Side-chain swaps in a minibinder against an M48 family metallopeptidase

The binder covered a largely hydrophobic, helical surface of an M48 family metallopeptidase from Gammaproteobacteria, together with the loop leading into it. All structures and binding outcomes here were computed, and none was measured.

Target sequence: MLKHHIKPSELARLDVGKTLRHIYKFWLTQFIQNRQAFWQEKVGKSANSITPYTMKTRWGSCSTQAKTIRLSVWLAQFPPDCADYVLVHELCHLIEPNHSARFWAQVARVMPDYQLWHQQLKFGEL

Starting binder, 89 residues: MASNYKVILEILEYFIKLREELLKKGVDKDTKLIKIIDELIKILDEMINIDKGDEDKWDSAFQKALKRFRKALLKYAKEMKKFLKELEK

Computed backbone of the complex, before any changes:
Amino acid sequence: MLKHHIKPSELARLDVGKTLRHIYKFWLTQFIQNRQAFWQEKVGKSANSITPYTMKTRWGSCSTQAKTIRLSVWLAQFPPDCADYVLVHELCHLIEPNHSARFWAQVARVMPDYQLWHQQLKFGEL
Amino acid sequence: MASNYKVILEILEYFIKLREELLKKGVDKDTKLIKIIDELIKILDEMINIDKGDEDKWDSAFQKALKRFRKALLKYAKEMKKFLKELEK
Repeated sequence: MLKHHIKPSELARLDVGKTLRHIYKFWLTQFIQNRQAFWQEKVGKSANSITPYTMKTRWGSCSTQAKTIRLSVWLAQFPPDCADYVLVHELCHLIEPNHSARFWAQVARVMPDYQLWHQQLKFGEL
Repeated sequence: MASNYKVILEILEYFIKLREELLKKGVDKDTKLIKIIDELIKILDEMINIDKGDEDKWDSAFQKALKRFRKALLKYAKEMKKFLKELEK
């Protein structure tokens, strides 16, 4: 078989990191649509928006003034229960803004096994 | 908001076209690079066909395929880098 000339510039390239982030965002977008109503009912608070976001230092964030939640696209690498936990965690900030004993009581009320998922995220730091 | 597989379909189209281009340019179908591209195409097709009837099962099933895809994609990146380096000789 004759080898043909292939110039590297003739091949369309794929950004592997960007490709993975796009699929993670796709999964997380669908996850939010699947789970948002359920967890908002269990927590007893609703966010004005819950959106995927690329974050390096945390799994999620809540603006209590704006009532907006961001979830890290990197959650797509973990069991869905981990994303459930982060969503519950951020929704609970709409009840208790600080990580007080009252805050953790709310998390435990909604998700009694939350520590299993919290631990997995701690070892799976970005 | 309806489920939209556009991102997955675009990636699938990319690999199908890349496979065709490499074969047209004389790369053997049995090379490691072509085999990993075939694996990626298979996983992407599996993702698209996961049953959405049970949302909890979809979330988990898609992530299992995504874990396999990530592993295969990292292998692809290594093999493509080797392939491109060989072309520069």

The binder's first and third helices lay along the target stretch from Val16 to Arg35, also reaching the Ile6 to Leu14 region and the patch around Pro80. Each step modified the working design, the best so far. Below, swapped residues are the binder's, and the residues they touch are the target's.

1. Lysine went in place of Leu84, which rested on Pro8 and Arg13. There was reason to expect neither stronger nor weaker binding, and the starting binder remained the working design. The lysine lay against Ala12 instead, while binder Tyr14 lost its hold on Ala12 and Arg13. New contacts from binder Tyr76 and Met80 may have compensated.

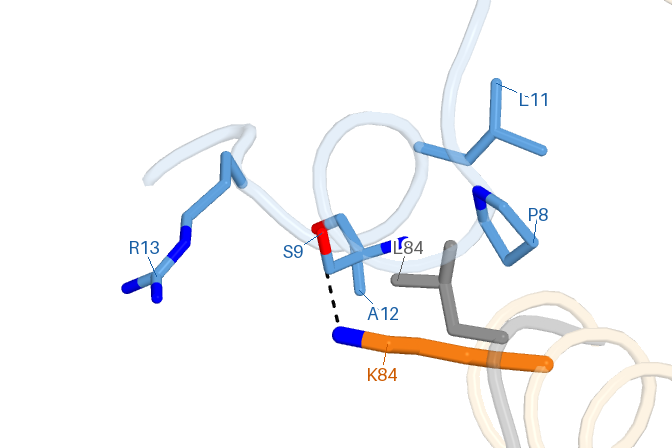
Lysine in place of Leu84 near target Pro8, Ala12 and Arg13, with the old side chain gray, the new one orange and target residues blue. Only one of the repeated predictions is pictured each time, with dashes for its possible hydrogen bonds; the text goes by what most predictions agree on, which may be fewer bonds.

2. Valine went in place of Met1, isoleucine in place of Val27 and tyrosine in place of Leu73. Met1 had no stable partner, Val27 grazed Ile6, and Leu73 sat on Val16, Thr19 and Leu20. The swaps were predicted to weaken the interaction greatly and were dropped. Val1 brushed Gln33, Ile27 settled on Ile6, and Tyr73 kept the leucine's partners while hydrogen-bonding to Thr19. These contacts did not explain the loss. A bulky, polar ring may have fitted poorly at 73, but that swap was not isolated.

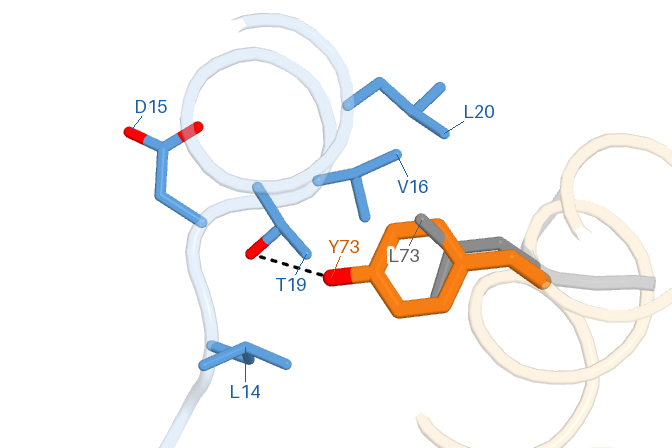
Tyrosine in place of Leu73, beside target Val16, Thr19 and Leu20.

3. Isoleucine went in place of Ser60, which only skimmed Pro80. Afterward, predicted affinity was level with the working design, so serine stayed. The isoleucine did lean on Pro80, apparently to little effect.

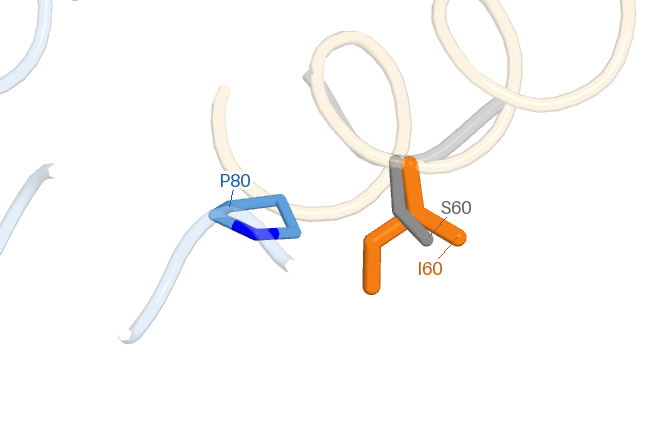
Isoleucine in place of Ser60, beside target Pro80.

4. Proline went in place of Val7, valine in place of Gln63 and lysine in place of Arg70. Val7 touched His22 and Arg70 touched Leu20. Gln63 lay among Trp27, Ala76, Pro79 and Pro80, hydrogen-bonding to the backbone of Ala76 and Phe78. The computed result was a gain in binding, and this became the working design. Pro7 added Phe26, Lys70 added a hydrogen bond to Gln77, and Val63 retained only Trp27 and Pro80. Proline often suits the start of a helix, and valine plausibly suited its nonpolar neighbours, but no single swap could be credited.

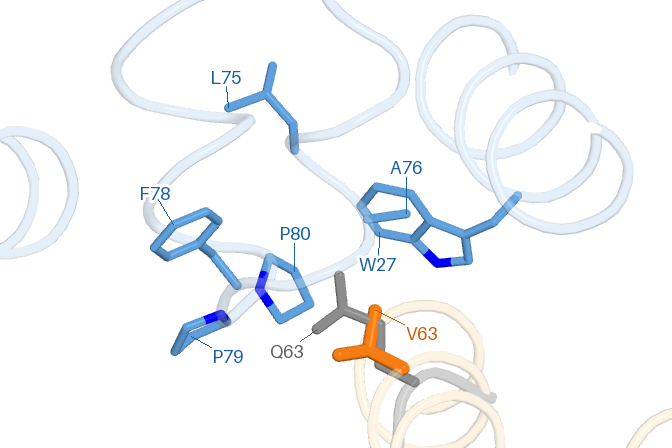
Valine in place of Gln63, near target Trp27, Ala76, Phe78 and Pro80.

5. Phenylalanine went in place of Leu74, which just reached Val16. Binding was expected to be about as strong as before, and the swap was not kept. The ring covered Val16 and Leu20, perhaps adding little because binder Leu73 already engaged both.

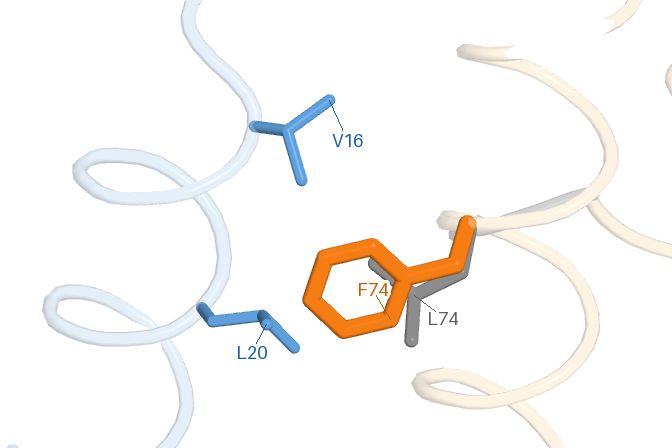
Phenylalanine in place of Leu74, near target Val16 and Leu20.

6. Leucine went in place of Lys25, alanine in place of Glu55 and glutamine in place of Leu73. Lys25 touched Ile6 and formed a salt bridge with Glu10, Glu55 met Asn34, and Leu73 covered Val16, Thr19 and Leu20. In the model, the interaction weakened sharply, and the swaps were discarded. Leu25 found no lasting partner, Ala55 still met Asn34, and Gln73 held only Val16. Binder Pro7 also lost Phe26, and binder Tyr14 lost Ala12. A polar amide on a hydrophobic patch was a plausible cause, though the other swaps may have contributed.

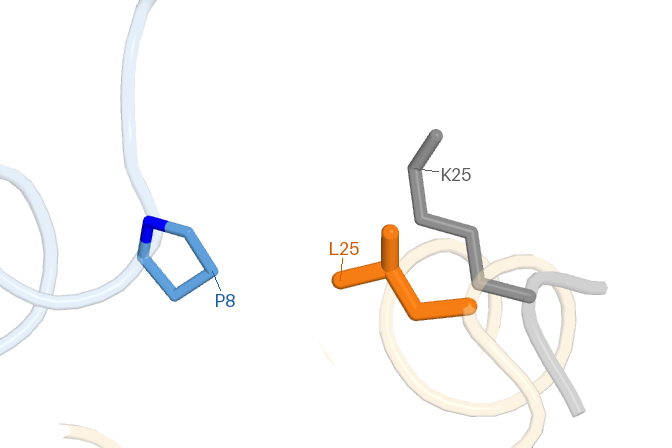
Leucine in place of Lys25 near target Pro8, with the old binder laid onto the new pose.

7. Glutamine went in place of Ile11, tryptophan in place of Phe83 and serine in place of Lys89. Ile11 touched Thr19 and Ile23, Phe83 touched Leu11, and Lys89 had no regular partner. Predicted affinity matched the working design, which was retained. Gln11 gave up Ile23, Trp83 added Leu2, and Ser89 stayed free. Contacts around target Leu11 to Leu14 shifted, so gains and losses may have cancelled.

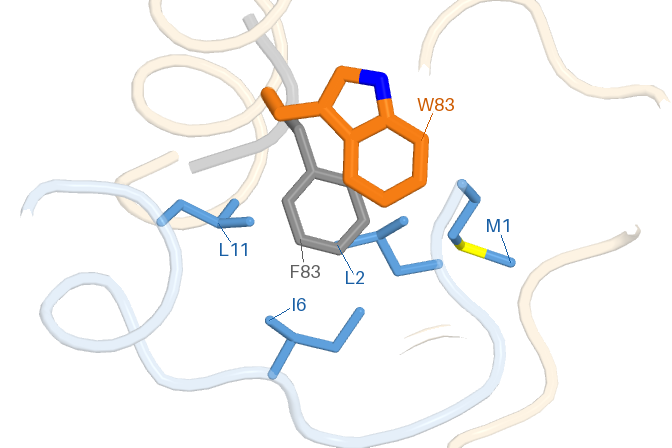
Tryptophan in place of Phe83, near target Leu2, Ile6 and Leu11.

8. Methionine went in place of Leu73, on Val16, Thr19 and Leu20. The computed result was parity in binding, and leucine stayed. Methionine kept the same partners, suggesting that a flexible, nonpolar chain of similar size could do the same job.

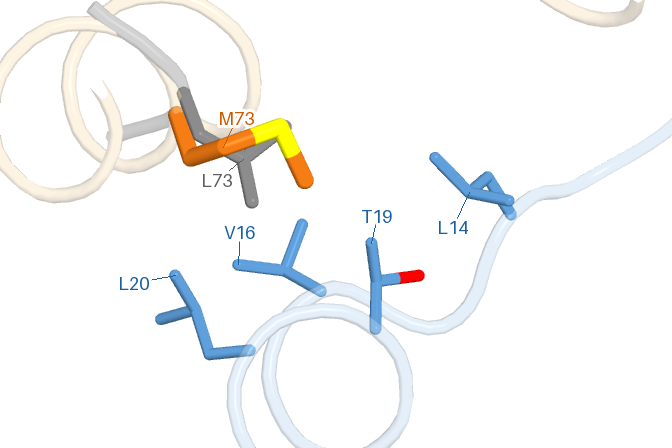
Methionine in place of Leu73, beside target Val16, Thr19 and Leu20.

9. Phenylalanine went in place of Asp59, which touched Pro80 and hydrogen-bonded to Asn34 and, through its backbone, to Trp27. There was reason to expect stronger binding, and the variant became the working design. Phe59 kept the backbone bond and nestled among Trp27, Gln30, Phe31, Asn34 and Pro80. Binder Glu55 now hydrogen-bonded to Asn34, and the backbone of binder Ala2 to Gln30. The ring probably filled a partly aromatic pocket where a charge had been costly to bury.

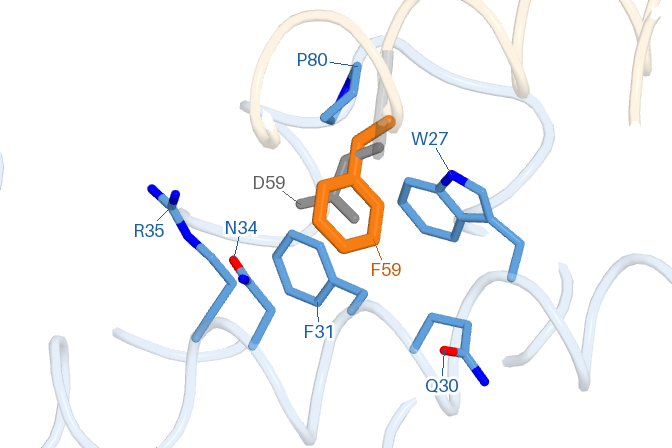
Phenylalanine in place of Asp59, among target Trp27, Gln30, Phe31, Asn34 and Pro80.

10. Phenylalanine in place of Leu74, which skirted Val16, was tried on this new background. It was predicted to leave the interaction much as it was, and was not adopted. The ring again reached Val16 and Leu20 without evident benefit.

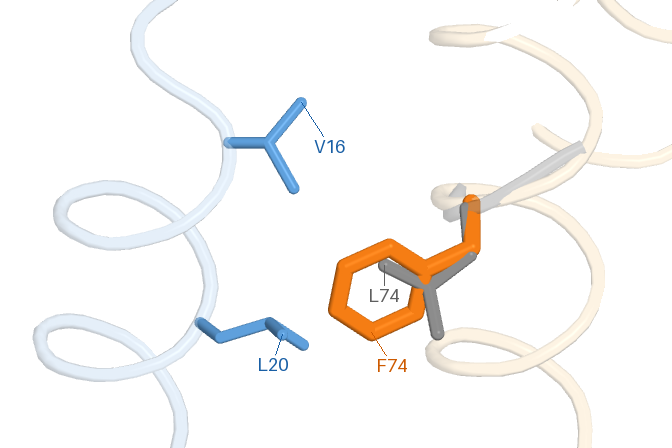
Phenylalanine in place of Leu74, beside target Val16 and Leu20.

11. Tryptophan went in place of Lys25, the partner of Ile6 and Glu10. Modelled affinity stayed on a par with the working design, so lysine remained. Trp25 lay on Leu2 and Ile6 without the salt bridge, which therefore seemed replaceable by hydrophobic contact.

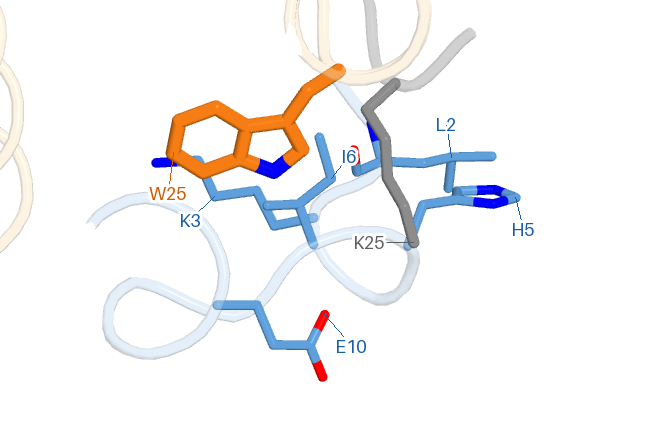
Tryptophan in place of Lys25, near target Leu2, Ile6 and Glu10.

12. Tryptophan went in place of Asn4, phenylalanine in place of Lys25 and isoleucine in place of Phe62. Asn4 brushed Phe26, Lys25 engaged Ile6 and Glu10, and Phe62 spanned Ile23, Phe26 and Trp27. The computed result was a loss in binding, and the swaps were dropped. Trp4 lay on Phe26 and Gln30, Phe25 had no steady partner, and Ile62 held only Trp27. Binder Ala2 and Tyr5 lost their links to Gln30 and Phe26, possibly displaced by the tryptophan, though the cause remained unresolved.

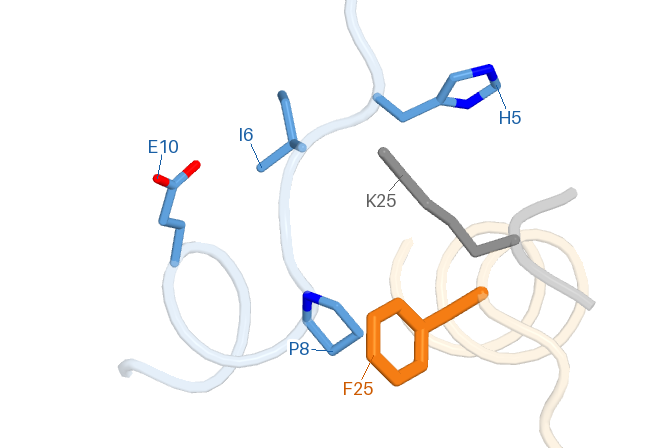
Phenylalanine in place of Lys25, near target Ile6, Pro8 and Glu10.

13. Valine went in place of Ser3, which had no consistent target contact. No real change in binding was expected, and serine stayed. Val3 reached Phe26 and Gln30, but contacts from a probably mobile chain end may have been worth little.

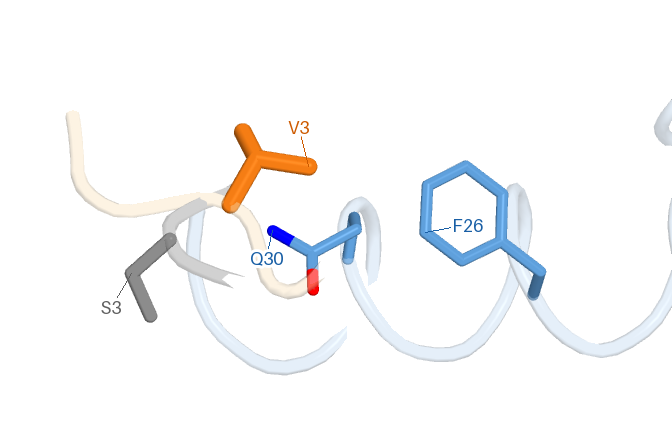
Valine in place of Ser3, beside target Phe26 and Gln30.

14. Phenylalanine went in place of Tyr76, which grazed Leu14. The interaction was predicted to hold steady, and the swap was set aside. Phe76 touched Leu14 just as lightly, so the hydroxyl seemed unimportant.

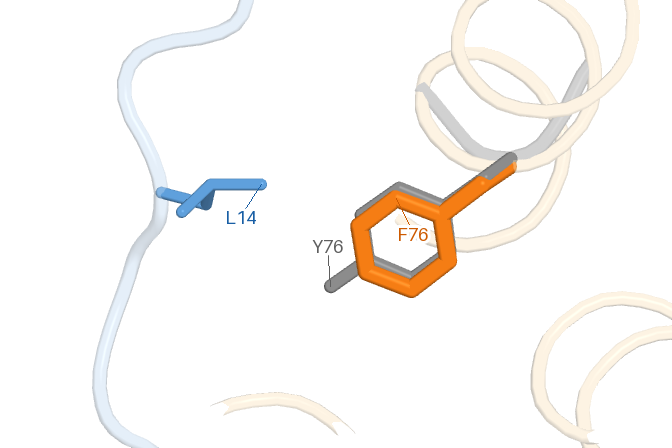
Phenylalanine in place of Tyr76, near target Leu14.

15. Lysine went in place of Glu21, which had only glancing contact with Leu11. Predicted affinity equalled that of the working design, and glutamate remained. Lys21 leaned on Leu11 and hydrogen-bonded to the backbone of target Glu10, a bond perhaps too exposed to water to help.

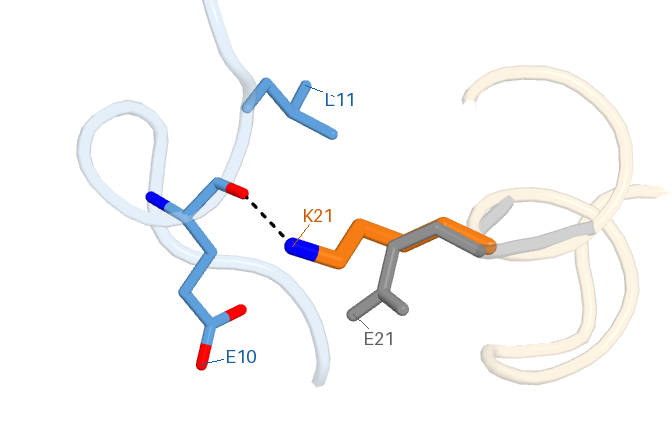
Lysine in place of Glu21, beside target Glu10 and Leu11.

16. Valine went in place of Leu84, on Pro8 and Arg13. Computed binding came out about even, and leucine stayed. Val84 kept only Pro8. As with lysine here, losing the Arg13 contact seemed to cost little.

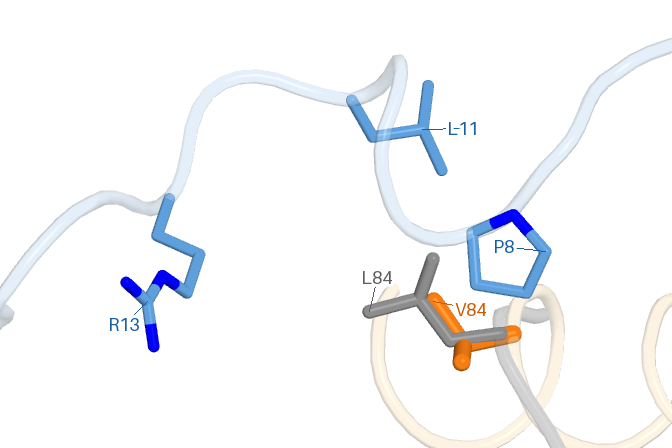
Valine in place of Leu84, near target Pro8, Leu11 and Arg13.

17. Isoleucine alone went in place of Phe62, which bridged Ile23, Phe26 and Trp27. Binding was expected to be neither stronger nor weaker, and phenylalanine stayed. Ile62 held only Trp27, but binder Met47 reached Ile23 and binder Leu66 reached Trp27, possibly compensating. This swap by itself thus did not account for the loss in step 12.

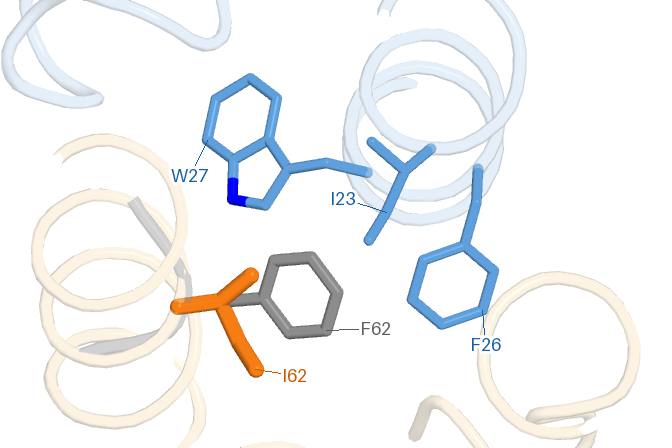
Isoleucine in place of Phe62, near target Ile23, Phe26 and Trp27.

18. Valine went in place of Ile8, serine in place of Asp28 and phenylalanine in place of Leu74. Ile8 touched Ile23 and Phe26, Asp28 had no stable partner, and Leu74 skimmed Val16. The modelled interaction was essentially unchanged, and the swaps were not kept. Val8 lost Ile23, Ser28 remained free, and Phe74 rested on Val16. Other binder residues around Ile23 may have made the shorter chain tolerable.

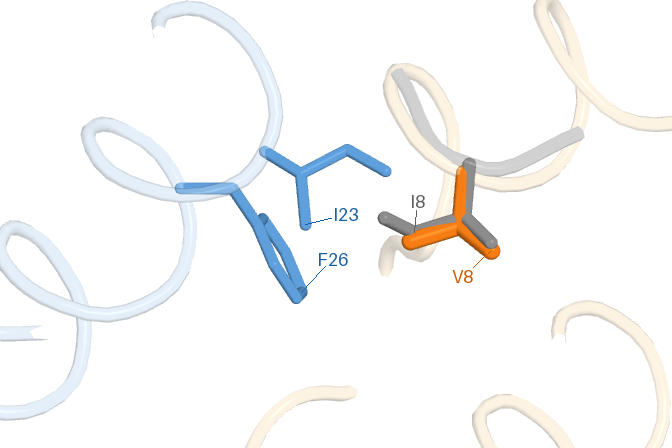
Valine in place of Ile8, near target Ile23 and Phe26.

The best design came from step 9, carrying Pro7, Phe59, Val63 and Lys70. Its interface was confidently modelled, and it was predicted to bind better than the starting binder.

Final sequence: MASNYKPILEILEYFIKLREELLKKGVDKDTKLIKIIDELIKILDEMINIDKGDEDKWFSAFVKALKRFKKALLKYAKEMKKFLKELEK

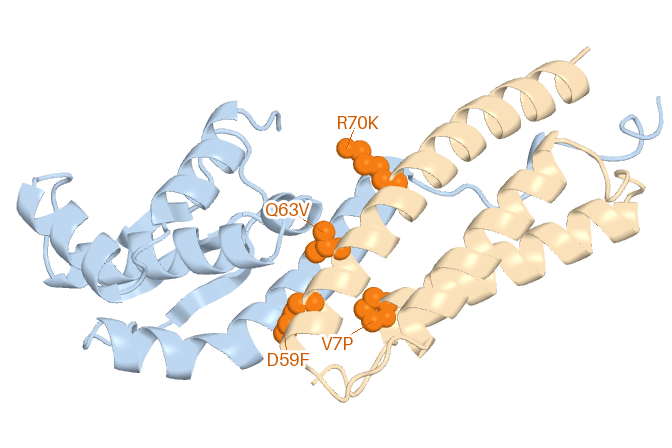
The final complex, with the target pale blue, the binder pale orange and side chains that differ from the start as orange spheres.

The predictions favored nonpolar coverage of the target helix from Val16 to Phe31, supplied by binder positions 7, 8, 11, 58, 62, 66, 69 and 73. The clearest preference was phenylalanine over aspartate at binder position 59, against target Trp27, Phe31 and Pro80. Proline at 7, valine at 63 and lysine at 70 were favored as a set. Position 73 accepted leucine or methionine, while both large predicted losses included tyrosine or glutamine there, making those worth avoiding, although neither was tested alone. Position 25 accepted lysine or tryptophan, which both reached target Ile6, whereas leucine and phenylalanine lost contact and appeared only in weaker-predicted combinations. Positions 62 and 84 tolerated smaller branched chains, and extra contacts from 3, 21, 60 or 74 brought no predicted gain.